# Editing a minibinder against a Barstar domain-containing protein

The target was a Barstar (barnase inhibitor) domain-containing protein from a Gammaproteobacteria bacterium.

Target sequence, possibly one domain of the protein: MKLIVSTFLLIGSFSYAQFALADCNYPKMNMDFPNGATATMEEMVAAQTSFKAYNANMDAYLDCLDNELSQVSEELDIYPDIKKLNNQKYDAAVDVLTKAADEWNAAVRAYKAQ

Starting binder sequence: DEEEILEFLKKLMERARKAMMKLLDKMLEDIEEDDDEDEDEEDEKRRKYRRLAVFFAVMFAIMEFFLAIMERENQ

A model of the two together, with the target as the first chain:
């Protein structure tokens, strides 16, 4: 009996979390950076197209985070916690984009060295 | 001639990239040294400058491949 009640509470909490997560969707990185040392020009062009699309999606995510924070009242007792989490998401997204740009440059340098 | 122009553009782009990234790094360091700004104003500037830094990093990464293609086609 107690285990069944706990299971229903976890399912209910999961459902409410899904509604809360719909505001800003973190984009999936649906690409692999090629090995520039062996990649063809066509493979590099396809990878750059995917990299551009990923960057655009992350840029939209950053806009969403800015807008999400701007809609929260600063008078809320939980506003500092909301701002802190928002800043952490923002910094993490910037860090991921920075790493992606570095990986792309490494692939390009290896391609040039072929 | 085309080889000299391409080499000039490569050097110019690398200089621009280094200067821009260095400037943005300095702007981020200067935010933490200004005692007159409150924490919210520091956070807003930090978000803006970090976003600019990644924007330029991505832009230069994309342009680097374009130059690599042009260099390969000239050889």
């Amino acid at each position: 009996m107690k285990l069944i009640v706990s299971t229903f509470l976890l399912i209910g909490s999961f459902s409410y979390a899904q509604f809360a997560l719909a505001d800003c969707n973190y984009p999936k990185m649906n690409m692999d950076f090629p090995n520039g040392a062996t990649a063809t020009m066509e493979e590099m062009v396809a990878a750059q197209t995917s990299f551009k699309a990923y960057n655009a999606n992350m840029d939209a995510y950053l806009d969403c985070l800015d807008n999400e924070l701007s809609q929260v009242s600063e008078e809320l007792d939980i506003y500092p916690d909301i701002k802190k989490l928002n800043n952490q998401k923002y910094d993490a997204a910037v860090d991921v984009l920075t790493k992606a740009a570095d990986e792309w440059n490494a692939a390009v340098r290896a391609y040039k060295a072929q | 001639d085309e080889e000299e122009i391409l080499e000039f553009l490569k050097k110019l782009m690398e200089r621009a990239r280094k200067a821009m990234m260095k400037l943005l790094d300095k702007m981020l360091e200067d935010i933490e040294e200004d005692d007159d700004e409150d924490e919210d104003e520091e956070d807003e500037k930090r978000r803006k400058y970090r976003r600019l830094a990644v924007f330029f990093a991505v832009m230069f990464a994309i342009m680097e491949f374009f130059l690599a293609i042009m260099e390969r086609e000239n050889q």

All structures and outcomes here came from computed predictions of the interface, not from measurements.

## Arginine 46 to lysine, arginine 47 to glutamate, arginine 51 to glutamate

In the starting binder, the first incumbent, these arginines formed salt bridges with target aspartates: Arg46 with Asp91, Arg47 with Asp66, and Arg51 with Asp59, Asp63 and Asp66. The predicted interaction between the target and this variant suffered badly. No reliable pose emerged. The glutamates probably faced repulsion from the acidic patch that the arginines had complemented.

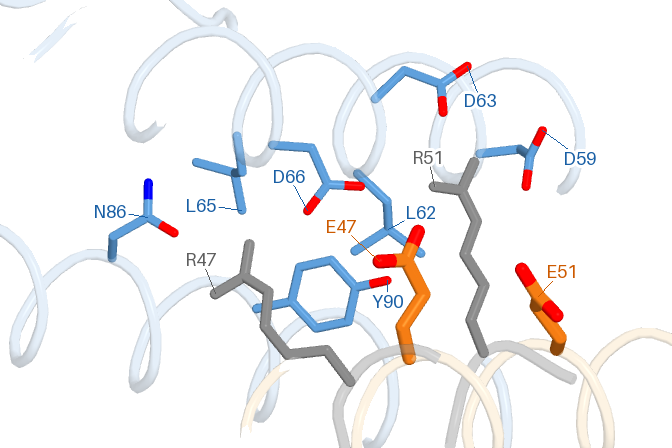
Arginines 47 and 51 to glutamate, laid onto the earlier pose near target Asp59, Asp63 and Asp66, with old side chains gray, new ones orange and target residues blue. Dashes in these pictures mark polar contacts in a single prediction; some don't hold up in repeat predictions, and the text doesn't count them.

## Arginine 51 to tyrosine, alanine 68 to leucine, isoleucine 69 to tyrosine

Besides its salt bridges, binder Arg51 lay against target Leu62 and Tyr90. Binder Ala68 touched target Lys112, and Ile69 grazed target Met41. With these edits, predicted binding went down sharply. Tyr51 hydrogen-bonded to target Asp59 but formed no salt bridges, while Leu68 reached target Tyr111 and Tyr69 covered target Met41 and Val45. The added packing apparently could not replace the lost charge pairing.

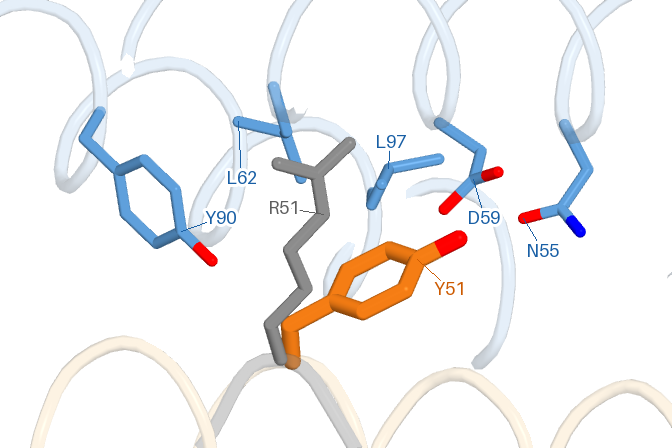
Arginine 51 to tyrosine near target Asp59, Leu62 and Tyr90, with the old binder laid onto the new pose.

## Aspartate 40 to asparagine, phenylalanine 65 to tyrosine, isoleucine 69 to leucine

Binder Asp40 paired with target Lys83, Ile69 skimmed target Met41, and Phe65 sat among target Met44, Val45, Gln48, Trp104, Val108 and Tyr111. The computed verdict was reduced binding. Asn40 lost the salt bridge, Tyr65 kept the same neighbors, and Leu69 rested on target Met41. The missing charge, or a hydroxyl in a largely nonpolar pocket, may have been responsible.

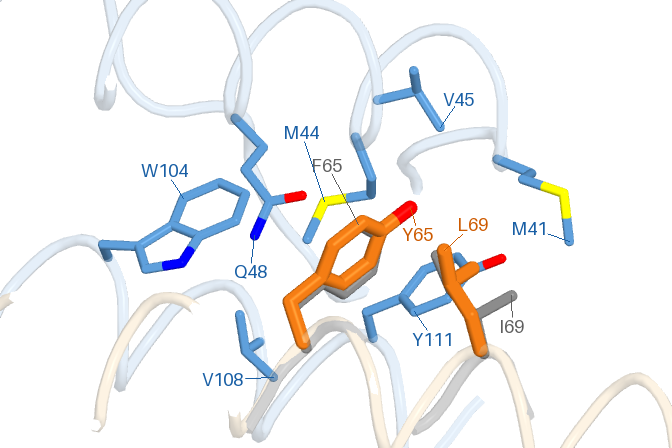
Phenylalanine 65 to tyrosine and isoleucine 69 to leucine, overlaid on the new pose near target Met41, Trp104 and Tyr111.

## Arginine 51 to glutamine, glutamate 71 to leucine, arginine 72 to histidine

Binder Arg51 engaged the target's acidic patch. Near the end of the same helix, Glu71 brushed target Lys112 and Arg72 hydrogen-bonded to target Tyr111. The modelled interaction suffered heavily, and the variant could not be placed with confidence. Losing the charge at position 51 was a plausible cause, although the other edits could have contributed.

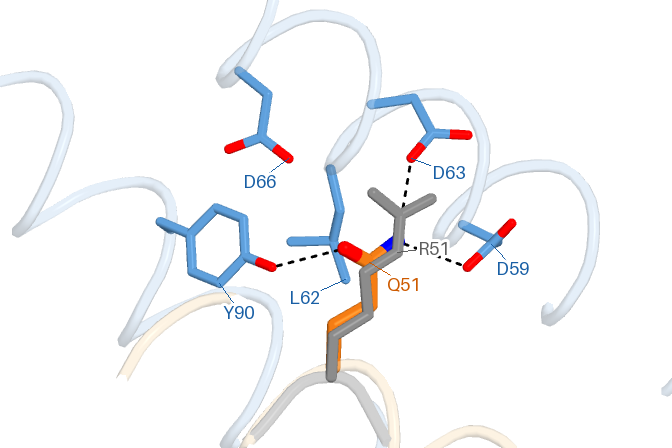
Arginine 51 to glutamine, with target Asp59, Asp63 and Asp66.

## Arginine 46 to glycine, arginine 47 to methionine, phenylalanine 65 to tryptophan

Binder Arg46 and Arg47 paired with target Asp91 and Asp66, respectively, while Phe65 occupied the target's nonpolar pocket. Once these edits were made, expected binding fell steeply. There was no dependable pose to inspect. Lost charges, a helix loosened by glycine and a pocket crowded by tryptophan were all possible reasons.

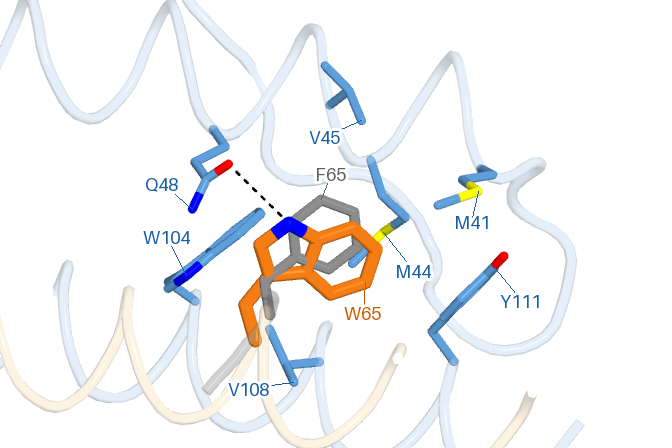
Phenylalanine 65 to tryptophan, with target Met44, Trp104 and Tyr111.

## Aspartate 40 to serine, arginine 47 to phenylalanine, isoleucine 62 to threonine

Binder Asp40 paired with target Lys83, Arg47 made polar contacts with target Asp66, Asn86 and Asn87, and Ile62 leaned on target Phe51 and Lys52. The predicted verdict was weaker binding. The pose shifted, with Ser40 hydrogen-bonding to target Asn87, Phe47 lying against target Asn87, Tyr90 and Asp91, and Thr62 touching only target Gln48. These contacts seemed a poor exchange for the lost salt bridges and nonpolar packing.

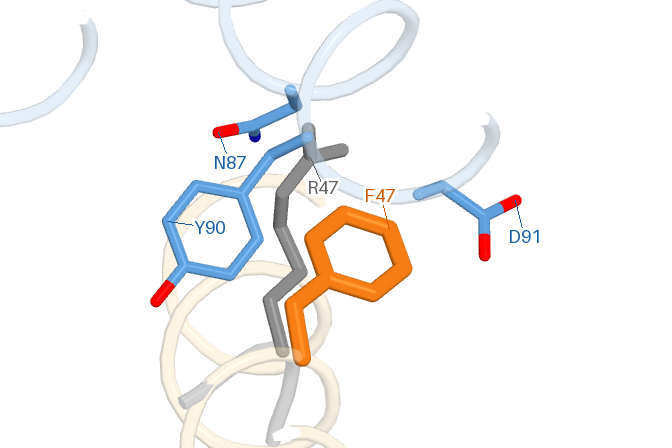
Arginine 47 to phenylalanine, overlaid on the new pose near target Asn87, Tyr90 and Asp91.

## Arginine 50 to isoleucine, arginine 51 to glutamine, valine 58 to glutamine

Binder Arg50 bridged target Asp91 and Asp95, Arg51 held the acidic patch, and Val58 touched target Phe51 and Asn55. The computed interaction with the target suffered. Ile50 rested on target Tyr90 and Val94, Gln51 hydrogen-bonded to target Asp66 and Tyr90, and Gln58 lost touch with target Phe51. Neutral side chains probably suited this acidic surface less well than arginines.

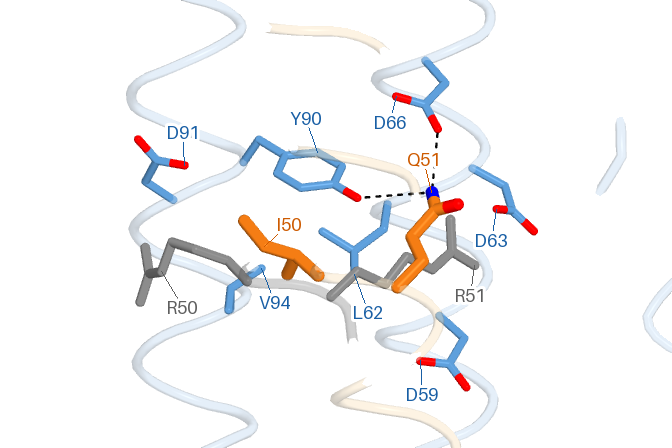
Arginine 51 to glutamine and arginine 50 to isoleucine, with target Asp66, Tyr90, Asp91 and Val94.

## Aspartate 43 to alanine, arginine 51 to leucine, phenylalanine 65 to tyrosine

Binder Asp43 formed a salt bridge with target Lys83, Arg51 met the target's clustered aspartates, and Phe65 filled its pocket. With these edits, modelled binding dropped far below the incumbent's. No trustworthy pose was found. Leucine offered the aspartates neither charge nor hydrogen bonds, which likely explained part of the loss.

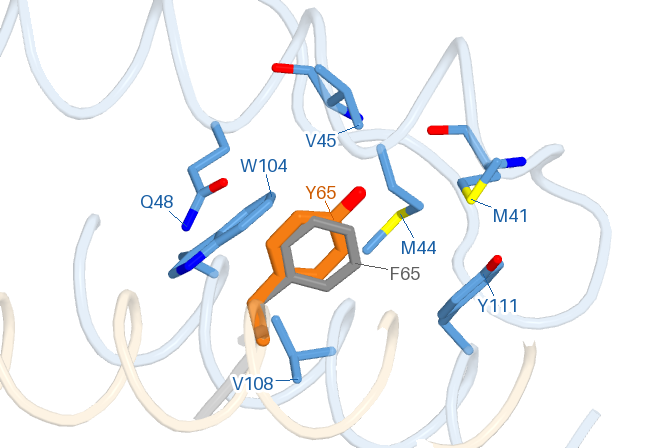
Phenylalanine 65 to tyrosine, with target Met44, Gln48 and Trp104.

## Arginine 51 to asparagine, alanine 68 to serine, isoleucine 69 to threonine

Binder Arg51 reached target Asp59, Asp63 and Asp66, whereas Ala68 touched target Lys112 and Ile69 scarcely met target Met41. The verdict was greatly reduced predicted binding. The variant's placement was uncertain. Asparagine, short and neutral, presumably could not span the aspartates as arginine had.

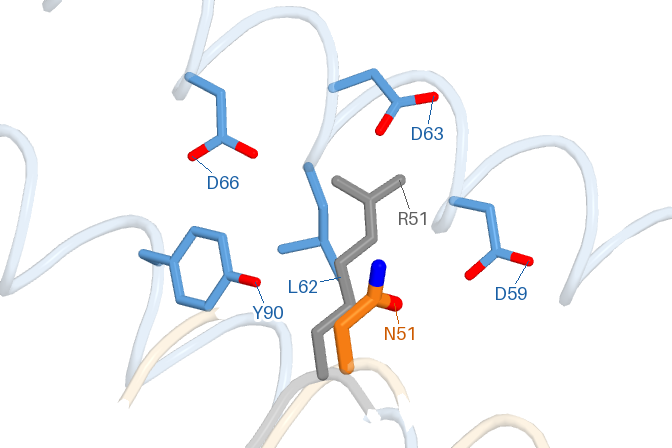
Arginine 51 to asparagine, with target Asp59, Asp63 and Asp66.

## Arginine 47 to glutamate, valine 54 to histidine, alanine 61 to threonine

Binder Arg47 paired with target Asp66, Val54 lay on target Val94 and Leu97, and the Ala61 backbone hydrogen-bonded to target Trp104. The predicted interaction suffered severely, leaving no convincing pose. Charge reversal beside target Asp66 was a likely cause, perhaps compounded by a bulky, polar histidine against nonpolar residues.

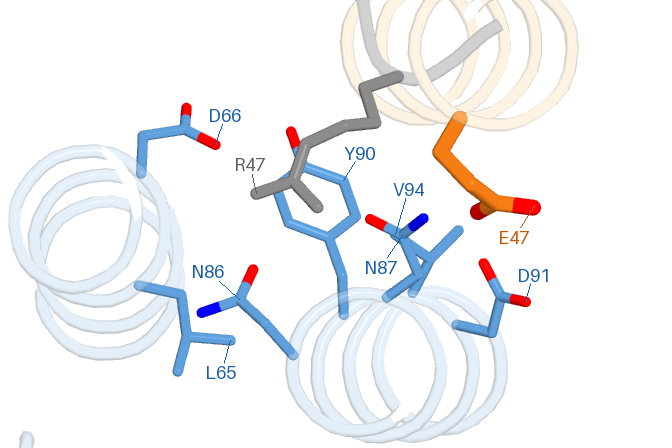
Arginine 47 to glutamate, with target Asp66, Asn86, Asn87 and Tyr90.

## Arginine 47 to lysine, phenylalanine 65 to leucine, arginine 72 to lysine

Binder Arg47 contacted target Asp66, Asn86, Asn87 and Tyr90, Phe65 sat in the pocket, and Arg72 bonded to target Tyr111. After these edits, computed binding stayed about level, and the incumbent remained. Lys47 kept the salt bridge, Leu65 kept every pocket neighbor except target Val45, and Lys72 still bonded to the backbone of target Tyr111. Preserving charge and nonpolar character appeared sufficient here.

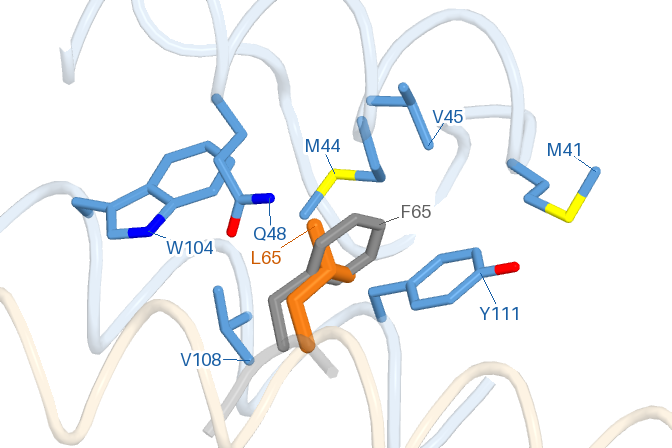
Phenylalanine 65 to leucine, with target Met44, Val45, Trp104 and Tyr111.

## Valine 54 to alanine, phenylalanine 55 to glutamine, alanine 57 to lysine

Binder Val54 touched target Val94 and Leu97, Phe55 had no consistent partner, and Ala57 only grazed target Ala101. The predicted verdict was improved binding, and this variant became the incumbent.

Lys57 stretched along target Thr98 and Ala101 to form a salt bridge with Asp102, and Gln55 hydrogen-bonded to target Asp59. Ala54 made little contact, and binder Arg46 lost its bridge to target Asp91. Giving more of the target's acidic surface polar partners probably outweighed those losses, though no edit was tested alone.

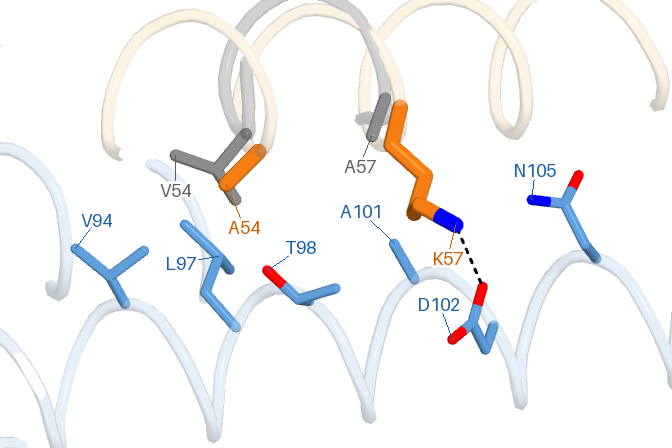
Alanine 57 to lysine and valine 54 to alanine, with target Val94, Thr98, Ala101 and Asp102.

## Lysine 57 to glutamine, valine 58 to isoleucine, arginine 72 to lysine

Binder Lys57 paired with target Asp102, Val58 touched target Phe51, Asn55 and Leu97, and Arg72 contacted target Met41 and Tyr111. The modelled interaction was essentially unaffected, so the edits were not kept. Gln57 hydrogen-bonded to target Asp102, Ile58 retained the same neighbors, and Lys72 bonded to the target backbone at Tyr111 and Gln114. A neutral hydrogen-bond donor seemed adequate at position 57 in this combination.

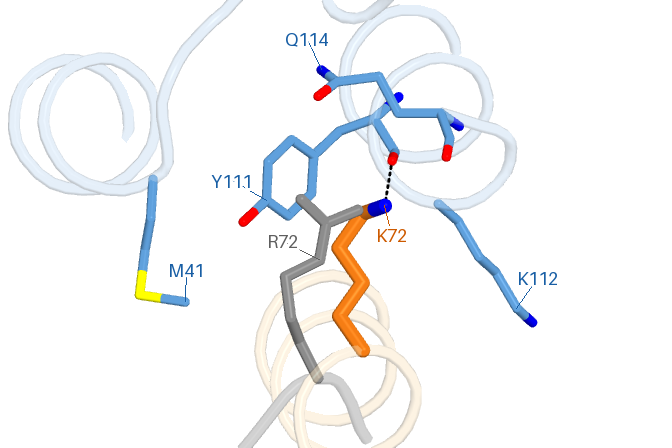
Arginine 72 to lysine, with target Tyr111, Lys112 and Gln114.

## Aspartate 43 to arginine, arginine 50 to glutamate, alanine 61 to leucine

Binder Asp43 and Arg50 paired with target Lys83 and Asp91, respectively, and Ala61 rested against target Trp104. With these edits, predicted binding went down. Both salt bridges vanished, leaving Arg43 against target Asn87 and Glu50 just brushing target Val94. Leu61 met target Ala101 and Asn105 instead of Trp104. The charge reversals probably hurt, and leucine may also have fitted poorly.

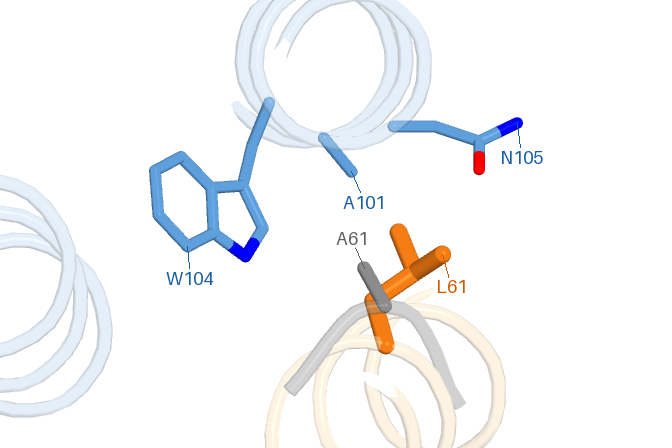
Alanine 61 to leucine, with target Ala101, Trp104 and Asn105.

## Arginine 51 to proline, lysine 57 to glutamate, arginine 72 to isoleucine

Binder Arg51 and Lys57 both paired with target aspartates, and Arg72 hydrogen-bonded to target Tyr111. The computed verdict was much weaker binding. Pro51 touched only target Tyr90 and Val94, Glu57 bonded to target Asn105 but sat near the like-charged Asp102, and Ile72 kept its packing without hydrogen bonds. Lost charge complementarity was the likely problem, and proline may have strained the helix.

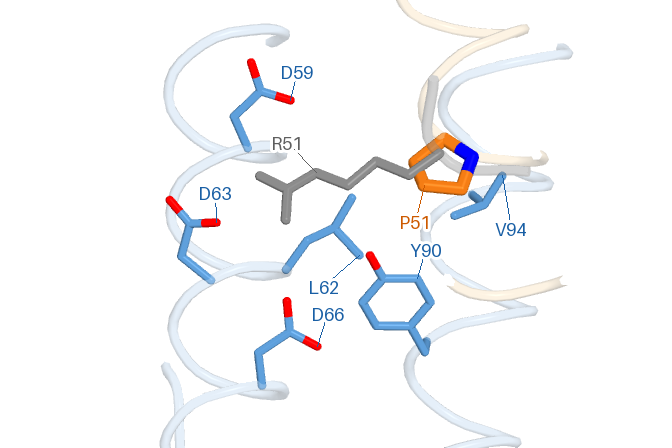
Arginine 51 to proline, with target Asp59, Asp66, Tyr90 and Val94.

## Arginine 50 to asparagine, glutamine 55 to histidine, arginine 72 to phenylalanine

Binder Arg50 paired with target Asp91, Gln55 bonded to target Asp59, and Arg72 contacted target Met41 and Tyr111. The predicted interaction between the target and this variant suffered. His55 preserved the hydrogen bond, but Asn50 lost the salt bridge and Phe72 touched only target Met41. The contacts therefore pointed toward positions 50 and 72 without separating their effects.

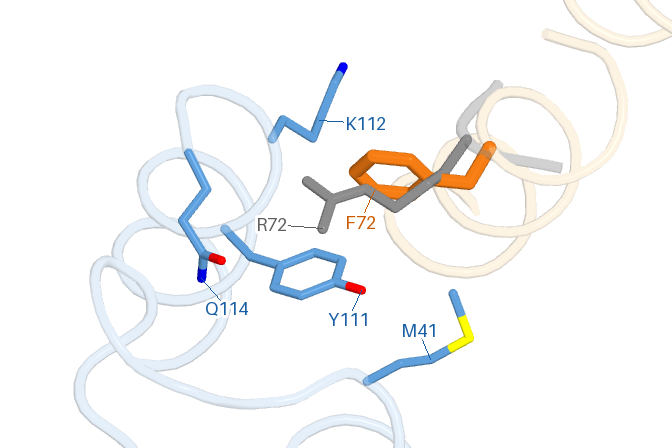
Arginine 72 to phenylalanine, with target Met41 and Tyr111.

## Alanine 61 to valine, alanine 68 to valine, arginine 72 to lysine

Binder Ala61 touched target Trp104, Ala68 touched target Lys112, and Arg72 lay against target Met41 and Tyr111. When these edits were made, predicted binding went up, and the variant became the incumbent.

Val61 kept target Trp104 and added Phe51 and Asn105, while Val68 added target Tyr111. Lys72 lay along target Tyr111 and Lys112, retaining the backbone hydrogen bond. Lysine at this position had appeared in two neutral variants, so the valines, plausibly filling small gaps, were the likelier source of the gain, although neither was isolated.

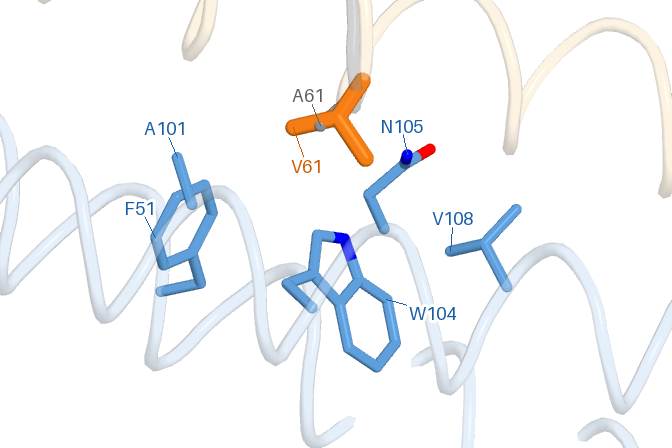
Alanine 61 to valine, with target Phe51, Trp104 and Asn105.

## Glutamate 64 to tyrosine, isoleucine 69 to valine, glutamate 73 to leucine

Binder Glu64 formed a salt bridge with target Lys112, and Ile69 rested on target Met41, which binder Glu73 hardly reached. The modelled verdict was reduced binding. Tyr64 lay against target Val108, and Val69 and Leu73 both touched target Met41. The new packing may not have repaid the lost bridge, particularly as binder Lys10 now sat near the like-charged target Lys112.

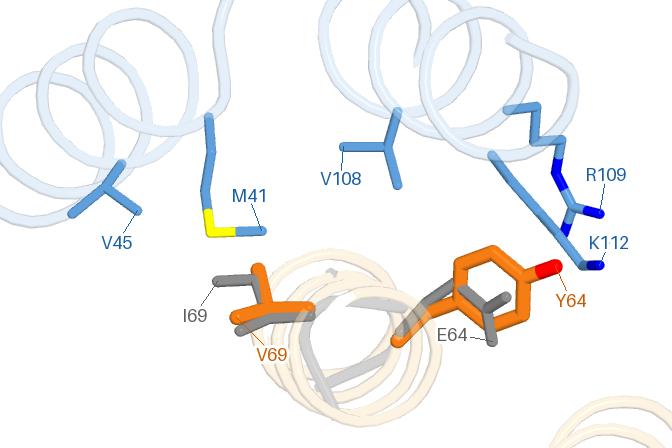
Glutamate 64 to tyrosine and isoleucine 69 to valine, with target Met41, Val108 and Lys112.

## Alanine 54 to threonine, phenylalanine 65 to leucine, lysine 72 to isoleucine

Binder Ala54 skimmed target Val94 and Thr98, Phe65 filled the pocket, and Lys72 bonded to the backbone of target Tyr111. The computed interaction was largely unaffected, and the incumbent stayed. Thr54 touched target Leu97 and hydrogen-bonded to target Thr98. Leu65 lost target Val45 and Trp104, and Ile72 lost the hydrogen bond. Small gains and losses may have cancelled.

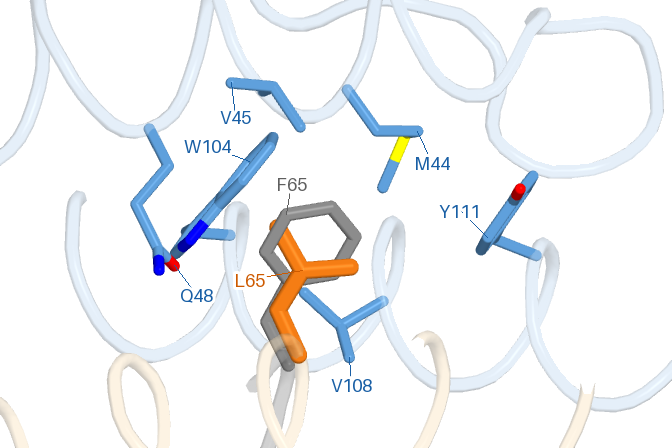
Phenylalanine 65 to leucine, with target Val45, Trp104, Val108 and Tyr111.

## The resulting design and what the target wanted

The best design carried valine 54 to alanine, phenylalanine 55 to glutamine, alanine 57 to lysine, alanine 61 to valine, alanine 68 to valine and arginine 72 to lysine. Its predicted binding was far better than the starting binder's, and its interface was modelled with confidence.

Final binder sequence: DEEEILEFLKKLMERARKAMMKLLDKMLEDIEEDDDEDEDEEDEKRRKYRRLAAQFKVMFVIMEFFLVIMEKENQ

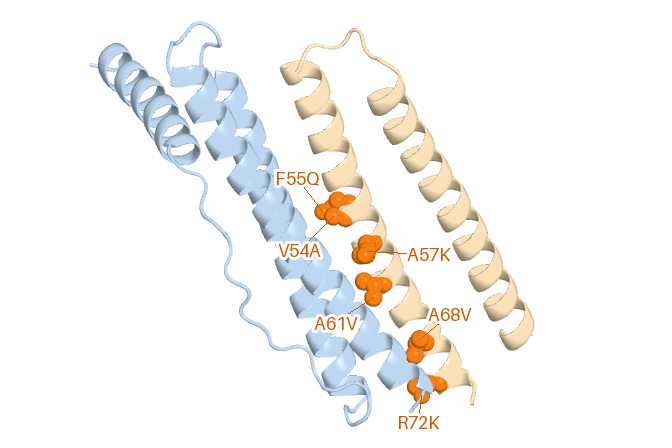
The final complex, with the target pale blue, the binder pale orange and side chains that differ from the start as orange spheres.

The predictions favored a binder whose second helix presented positive charges to the target's aspartates, followed by nonpolar side chains to its aromatic surface. Because edits always came in groups, each positional preference remained an inference. Binder Arg51, facing target Asp59, Asp63 and Asp66, had the strongest support, since every variant that replaced it lost ground. The predictions also favored arginine or lysine at binder position 47, arginine at 50, and lysine or glutamine at 57. Acidic residues at binder positions 40, 43 and 64 suited target Lys83 and Lys112.

In the binder's nonpolar stretch, the predictions favored valine or isoleucine at 58, valine at 61 and 68, isoleucine at 62, and phenylalanine or leucine at 65, in the pocket lined by target Met44, Trp104 and Tyr111. Binder positions 54 and 72 tolerated more variety. The edits to avoid, on these predictions, were removing the positive charge at 47, 50 or 51, placing glutamate opposite the target's aspartates and, less certainly, putting tyrosine or tryptophan at 65.